# Antibody Fv edits against a Tulasnella DRBM domain-containing protein

The target is a DRBM domain-containing protein from Tulasnella sp. JGI-2019a.

Target (residues unprefixed): MPQADGFIQLIIPLTLLVTQPRWFTQVHNFAKRRWIDIHVVNVPEGPRHAEVWTSTIIIRDVRTDALVQCAGSMHSATGATKRSAQDAASYLALVALGVTQ

Starting Fv (heavy chain H:, light chain L:, each numbered sequentially): VH: EVQLVESGGGLVQPGGSLRLSCAASGFTISSYGMHWVRQAPGKGLEWVAATWEGADYPTYADSVKGRFTISADTSKNTAYLQMNSLRAEDTAVYYCARANPRLLHALDYWGQGTLVTVSS VL: DIQMTQSPSSLSASVGDRVTITCRASQSVNNNLAWYQQKPGKAPKLLIYSASSLQSGVPSRFSGSRSGTDFTLTISSLQPEDFATYYCQQAYKGSTFGQGTKVEIK

Folding the sequences together gives this model.
Amino acid sequence: MPQADGFIQLIIPLTLLVTQPRWFTQVHNFAKRRWIDIHVVNVPEGPRHAEVWTSTIIIRDVRTDALVQCAGSMHSATGATKRSAQDAASYLALVALGVTQ
Amino acid sequence: EVQLVESGGGLVQPGGSLRLSCAASGFTISSYGMHWVRQAPGKGLEWVAATWEGADYPTYADSVKGRFTISADTSKNTAYLQMNSLRAEDTAVYYCARANPRLLHALDYWGQGTLVTVSS
Amino acid sequence: DIQMTQSPSSLSASVGDRVTITCRASQSVNNNLAWYQQKPGKAPKLLIYSASSLQSGVPSRFSGSRSGTDFTLTISSLQPEDFATYYCQQAYKGSTFGQGTKVEIK
Repeated sequence: MPQADGFIQLIIPLTLLVTQPRWFTQVHNFAKRRWIDIHVVNVPEGPRHAEVWTSTIIIRDVRTDALVQCAGSMHSATGATKRSAQDAASYLALVALGVTQ
Repeated sequence: EVQLVESGGGLVQPGGSLRLSCAASGFTISSYGMHWVRQAPGKGLEWVAATWEGADYPTYADSVKGRFTISADTSKNTAYLQMNSLRAEDTAVYYCARANPRLLHALDYWGQGTLVTVSS
Repeated sequence: DIQMTQSPSSLSASVGDRVTITCRASQSVNNNLAWYQQKPGKAPKLLIYSASSLQSGVPSRFSGSRSGTDFTLTISSLQPEDFATYYCQQAYKGSTFGQGTKVEIK
């Protein structure tokens, strides 16, 4: 699982870490607020006991001129589970949107 | 064994139409991006179109928007390129290729190509 | 649209030479860049994916690197089977190929 921006991950108390929203939840919330339009694809590969998941988040459109270069971009990551791959791909999408580092 | 086999190329007059097929085996096309890439005689590679999960996210090069339609039939494991309003500059070998998301969408398998000639 | 500017358009080299081909993206494409080899009458073959990763079955004399929006394919010691045309391709937003580099025997 890729690291989130190191400043947030370095000094998060245990209780805040447990309540920290998933990166995918943040991307999903942006899409629900109509700030972005996304498409998400999750693909497993390999034997059932050792599957590797690849998640791709496509930013189909953005609502601001400042982010127009993100429209159409694809953000992919792998993980041992669908959830971990999704969160890693979401982190990459949020970096591209300038939301996190 | 992964294979892609294109078909449907041929000679057509300007303004005509053709439908290209890309029959895939050894993998399920719904898990990959399916691309069409063309190469005019003596020229370089030109990306034409791609689709994801059957046809959930079709994208096109500006040169073909409005004239070409990419689609897929997952029950036949086959991608298609419907080409309308053909022009002389569409003359090319058309390749089908698979984009692998694990490879950041690099095209890891290609078909042999099918020739489309648009001429009076 | 993202433009991929590839250079040189052609070069002449001898077996054993070190060959370097460059590709510049008009905007960031992250690591979504691949290199392909094509011989006459054949479909292209993937060499490098994710900017620097070697595809299975490709000889280790091929390597790729990235510096910002500048990408490089290197053949450390050119072999007779390496005379071909090489293409870069961005796969970040739609797709775009460079115009190609023909590597010819000197």

All structures and binding changes are computational predictions, not measurements.

## Step 1

H:Y32->W, L:N30->I and L:Y92->F together are predicted to be deleterious. In CDR-H1, H:W32 reaches target V43 and E45, where tyrosine only grazed E45. L:I30 loses a faint H75 contact. In CDR-L3, L:F92 keeps its contacts with S73 and H75 and its backbone hydrogen bond to M74. These changes do not clearly explain the decline.

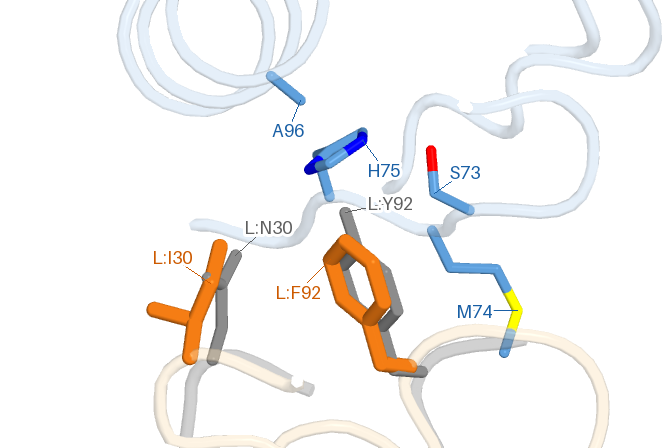
L:Y92->F and L:N30->I near S73, M74 and H75, with old side chains gray, new ones orange and target residues blue. Throughout, dashed lines are the polar contacts of just the one model drawn; the discussion ignores those that don't recur across predictions.

## Step 2

With H:Y57->H, H:R102->K and L:Q27->S, the Fv is expected to be a much weaker binder and cannot be reliably placed. In the parent sequence, H:Y57 (CDR-H2) lies against I58 and R60, H:R102 (CDR-H3) forms a salt bridge with E45, and L:Q27 is peripheral. Histidine offers less ring surface, and lysine keeps the charge without arginine's forked hydrogen-bonding group; either could matter.

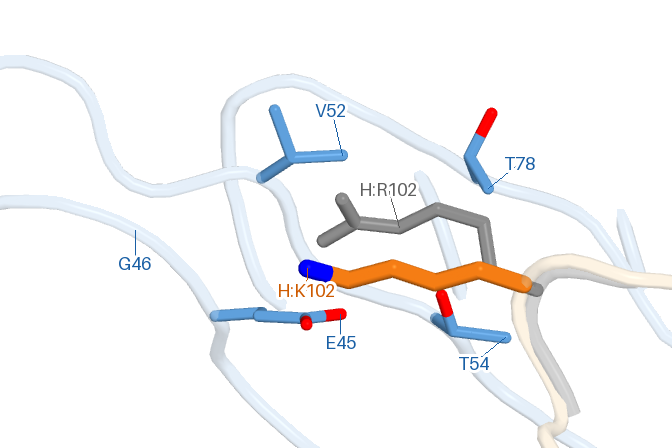
H:R102->K near E45, V52 and T54, overlaid on the parent pose.

## Step 3

The calculation disfavors H:E53->A, H:L104->A and H:H105->Q. The alanines give up contacts with V41 (from CDR-H2) and S76 (from CDR-H3). H:Q105 still meets M74 and hydrogen-bonds to both T56 and S76, so lost packing is the likelier cost.

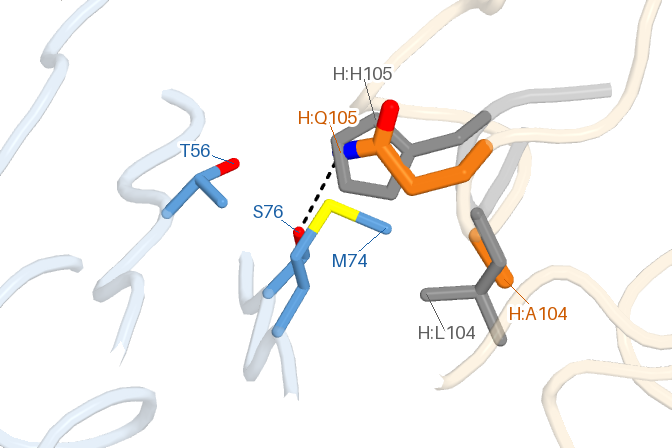
H:H105->Q and H:L104->A with T56, M74 and S76.

## Step 4

The modelled interaction gets much weaker with H:Y32->H, H:H105->Q, L:A91->V and L:Y92->M. No dependable pose emerges. Three edits alter residues around M74, and flexible methionine may poorly replace the ring resting on S73 and H75.

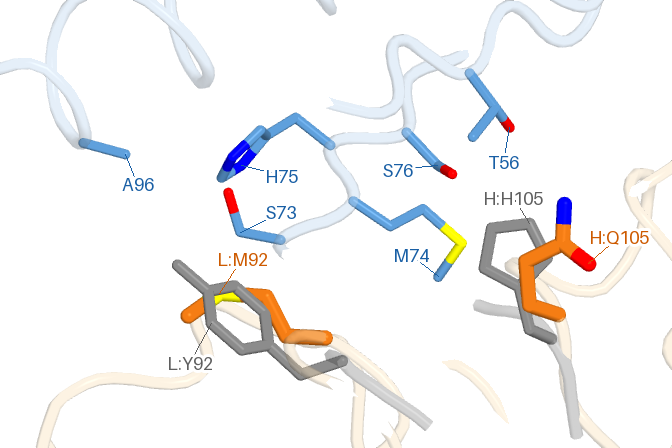
L:Y92->M and H:H105->Q near T56 and S73 to S76.

## Step 5

H:E53->G is predicted to be neutral and is not retained. The V41 contact disappears, suggesting that this glutamate contributes little and that its removal was not the main cost in step 3.

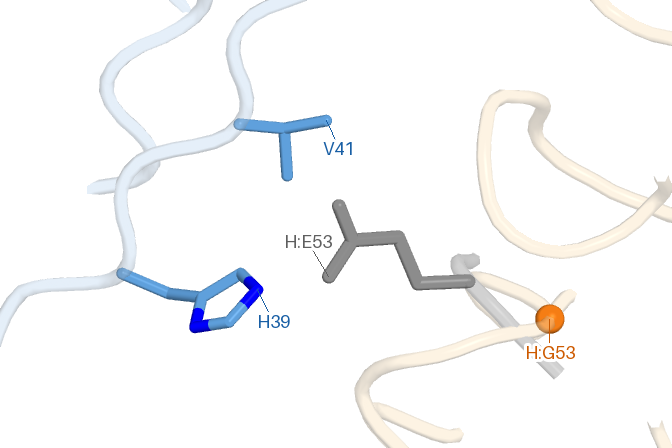
H:E53->G beside H39 and V41.

## Step 6

Combining H:S31->T, H:Y57->Q, H:R102->Y and H:H105->S is strongly disfavored by the calculation. The pose is unresolved. The edits remove the ring against I58, the charge paired with E45 and the histidine spanning T56, M74 and S76, and add a methyl group near V43. Their effects cannot be separated.

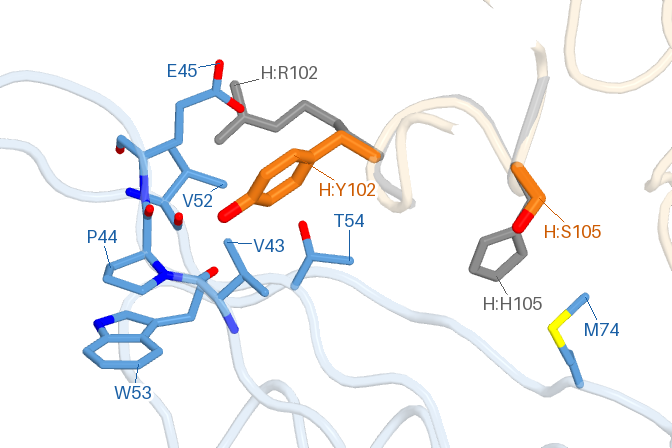
H:R102->Y and H:H105->S near E45, T54 and M74, overlaid on the parent pose.

## Step 7

H:Y57->S alone is expected to give a weaker binder. Serine only brushes H39, I58 and R60. H:D56 gains a backbone hydrogen bond to R60, while H:E53 leaves V41. The aromatic ring probably matters because it covers nonpolar I58 and the long R60 side chain.

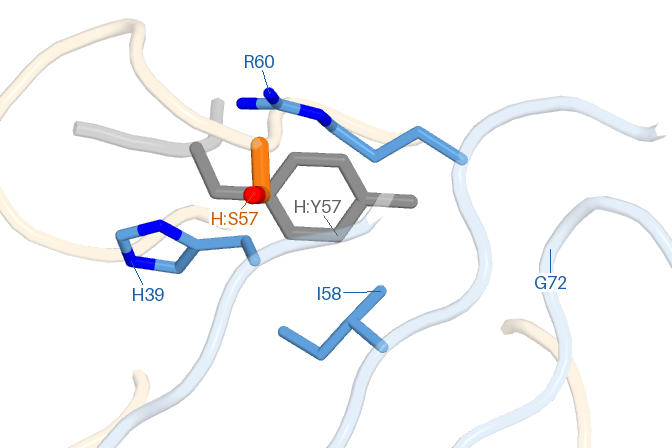
H:Y57->S facing H39, I58 and R60.

## Step 8

H:Y32->A, L:Y92->N and L:G94->T are predicted to be highly deleterious. The Fv has no reliable placement. Two rings are lost, and a branched residue replaces the CDR-L3 glycine beside G72, possibly straining the loop that pairs with M74.

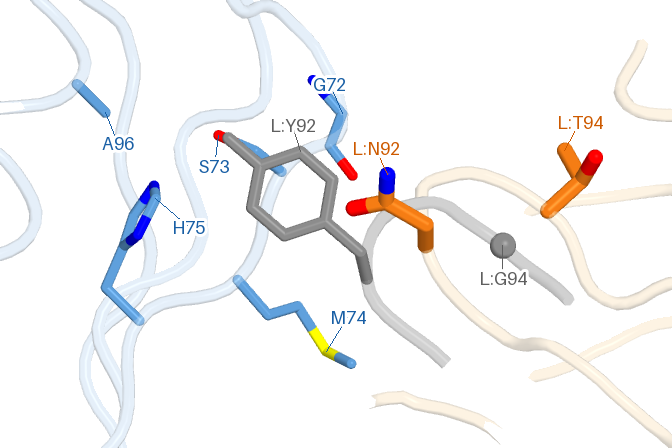
L:Y92->N and L:G94->T near G72 to H75.

## Step 9

With H:N100->T, the modelled interaction gets stronger, and the edit enters the parent sequence. Asparagine had no persistent target contact, and threonine only skims E45. H:Y57 gains a hydrogen bond to the G72 backbone, while H:E53 loses V41. The benefit may be indirect, with the branched side chain steadying CDR-H3.

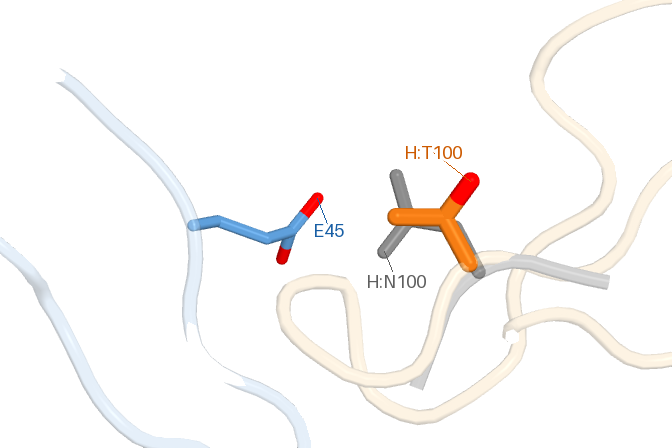
H:N100->T beside E45.

## Step 10

The calculation favors H:S31->N, H:L103->I, H:D108->E and L:K93->I, and all are carried forward. H:N31 sits more firmly against V43. L:I93 trades lysine's hydrogen bonds to the Q69 and A71 backbone for packing along G72 and S73. Neither CDR-H3 edit contacts the target steadily, but H:P101 now meets V43 and E45, and H:W52 meets I58, while H:Y32 loses a hydrogen bond to E45. Closer packing plausibly explains the gain, though no edit is isolated.

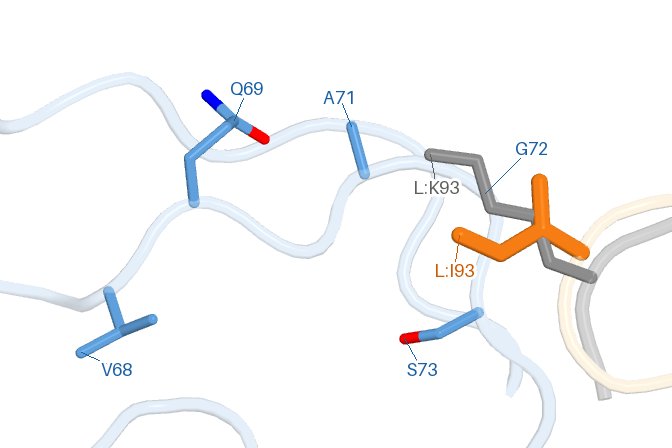
L:K93->I near Q69, A71, G72 and S73.

## Step 11

H:N31->K, H:Y32->R and H:Y57->W yield what is expected to be a far weaker binder. Both new cations lack steady target contacts. H:W57 keeps I58 and R60 and adds G72, but the pose shifts: H:L104 gains T56, while H:P101 loses E45 and T54, including a backbone hydrogen bond. Displacement of CDR-H3 may outweigh the added contacts.

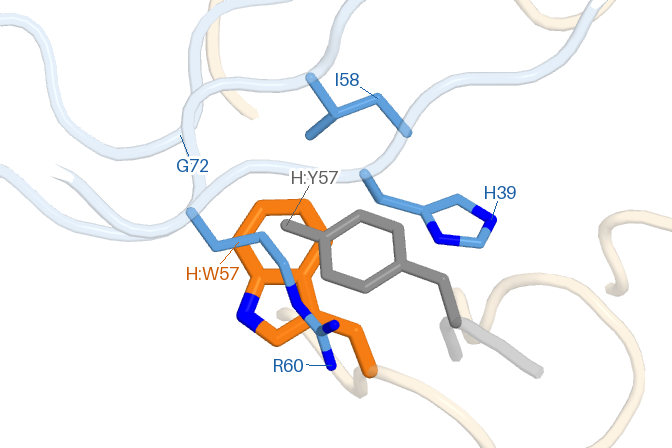
H:Y57->W with H39, I58, R60 and G72.

## Step 12

The set H:Y32->W, H:Y57->G, H:R102->F and L:Y92->F is heavily disfavored by the calculation. The binding mode is uncertain. Glycine strips away the ring that mattered in step 7, and phenylalanine cannot offer acidic E45 a complementary charge.

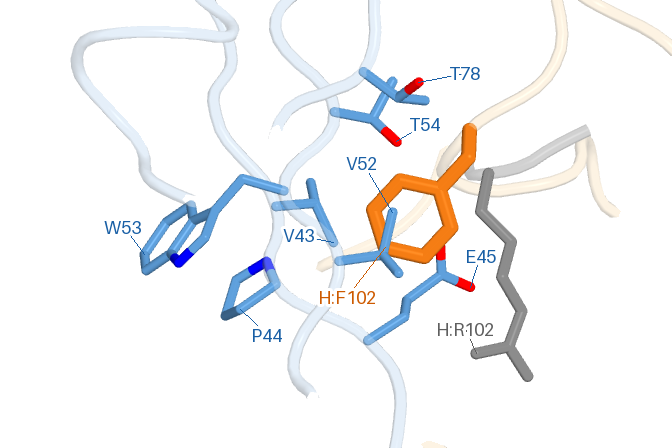
H:R102->F near V43, E45 and T54, overlaid on the parent pose.

## Step 13

H:E53->H, H:H105->Q and L:A91->L are predicted to be beneficial and join the parent sequence. H:H53 lies against V41, as glutamate does in the parent model, but without a negative charge beside that nonpolar residue. H:Q105 keeps the T56 hydrogen bond and M74 contact while losing the S76 bond. L:L91, like alanine, only grazes M74. The contacts do not account for the gain, but glutamine is evidently tolerated despite steps 3 and 4.

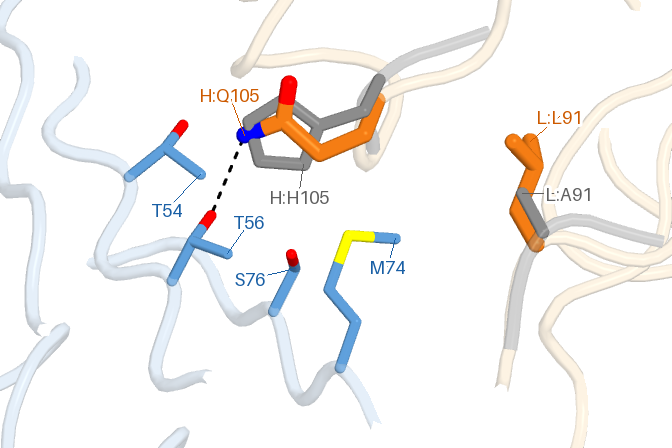
H:H105->Q and L:A91->L with T54, T56, M74 and S76.

## Step 14

After H:N31->P, H:P101->V, H:L104->Y and L:Y92->R, the modelled interaction is far weaker. No pose is trustworthy. In the parent, H:P101 nestles among V43, E45 and T54, and H:L104 covers S76 and A77. Exchanging prolines may reshape both heavy-chain loops, while arginine replaces the ring beside H75.

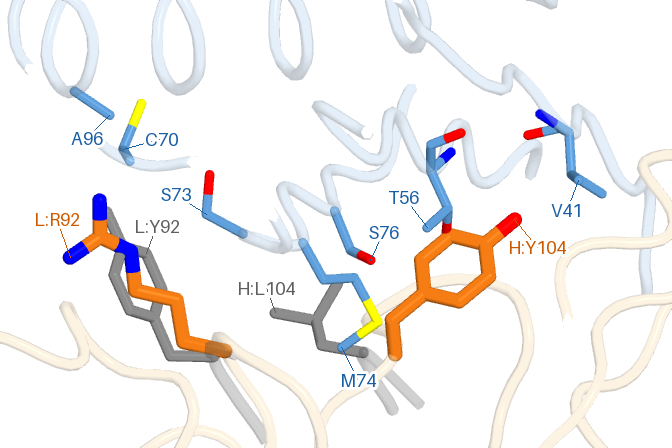
L:Y92->R and H:L104->Y near S73, M74 and S76, overlaid on the parent pose.

## Step 15

H:R102->Y, L:N32->D and L:L91->I are predicted to be severely deleterious. The complex is poorly defined. Tyrosine forfeits the E45 salt bridge, and aspartate cannot donate a side-chain hydrogen bond as L:N32 (CDR-L1) can to the M74 backbone. Isoleucine also changes the shape near M74.

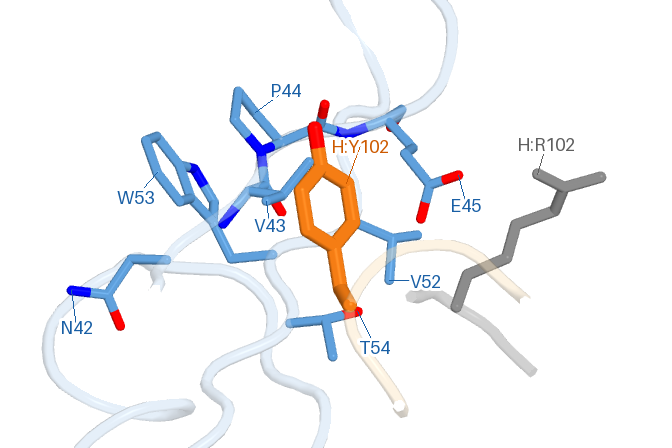
H:R102->Y near V43, E45 and T54, overlaid on the parent pose.

## Step 16

A much weaker binder is expected from H:N31->S, H:P101->V and L:Y92->F. The model cannot settle on a pose. Serine restores the starting residue, and phenylalanine preserved its contacts in step 1. Suspicion therefore falls on losing proline, whose rigidity may position the backbone bond to T54, though this remains an inference.

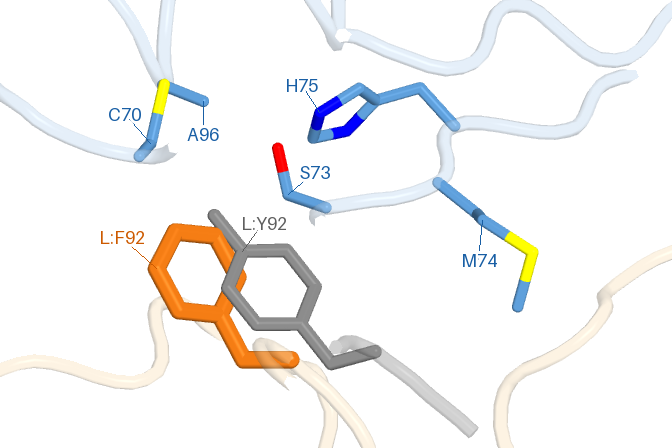
L:Y92->F near S73, M74 and H75.

## Step 17

The calculation strongly disfavors H:Y32->R, H:R102->N and L:G94->E. Placement is again unreliable. Asparagine is too short and uncharged to reproduce the E45 salt bridge, and the new CDR-H1 arginine does not rescue the variant. Glutamate may also crowd G72.

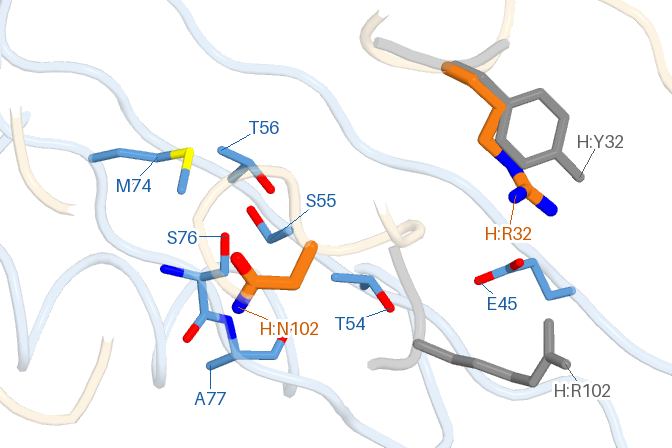
H:R102->N and H:Y32->R near E45 and T54, overlaid on the parent pose.

## Step 18

The modelled interaction weakens sharply with H:Y57->S, L:N30->S and L:G94->D. No credible pose remains. Serine removes the ring covering H39, I58 and R60, as in step 7. The larger decline here may reflect aspartate beside G72 or the changed parent, since L:N30 only brushes target L92.

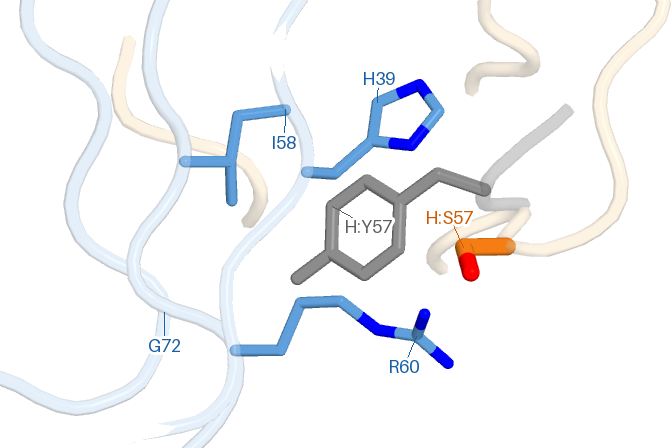
H:Y57->S near H39, I58 and R60, overlaid on the parent pose.

## What the predictions favor

The best design comes from step 13 and includes the edits of steps 9 and 10. It has a confidently modelled interface and is expected to be a much stronger binder than the starting Fv.

Final sequence: VH: EVQLVESGGGLVQPGGSLRLSCAASGFTISNYGMHWVRQAPGKGLEWVAATWHGADYPTYADSVKGRFTISADTSKNTAYLQMNSLRAEDTAVYYCARATPRILQALEYWGQGTLVTVSS VL: DIQMTQSPSSLSASVGDRVTITCRASQSVNNNLAWYQQKPGKAPKLLIYSASSLQSGVPSRFSGSRSGTDFTLTISSLQPEDFATYYCQQLYIGSTFGQGTKVEIK

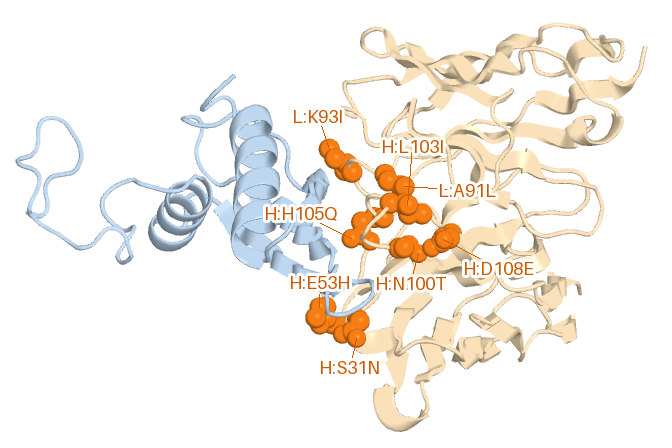
The final complex, with the target pale blue, the binder pale orange and side chains that differ from the start as orange spheres.

The predictions favor covering the target's β-strands with packing side chains and backbone hydrogen bonds. Around V43, E45 and T54, they favor rigid H:P101 and long, cationic H:R102. Over H39, I58 and R60, they favor aromatic H:Y57, supported by H:W52 against I58 and M74. Along G72 to A77, they favor the L:Y92 ring, nonpolar L:I93 and H:L104, and hydrogen bonds to the M74 backbone from L:N32 and L:Y92. H:Q105 supplies a polar partner for T56, while H:53, beside V41, appears permissive.

Shrinking H:Y57 is the clearest change to avoid. Every variant replacing H:Y32, H:P101, H:R102, L:Y92 or L:G94 is also disfavored, although always alongside other edits. The predicted gains leave these residues intact and adjust their neighbors.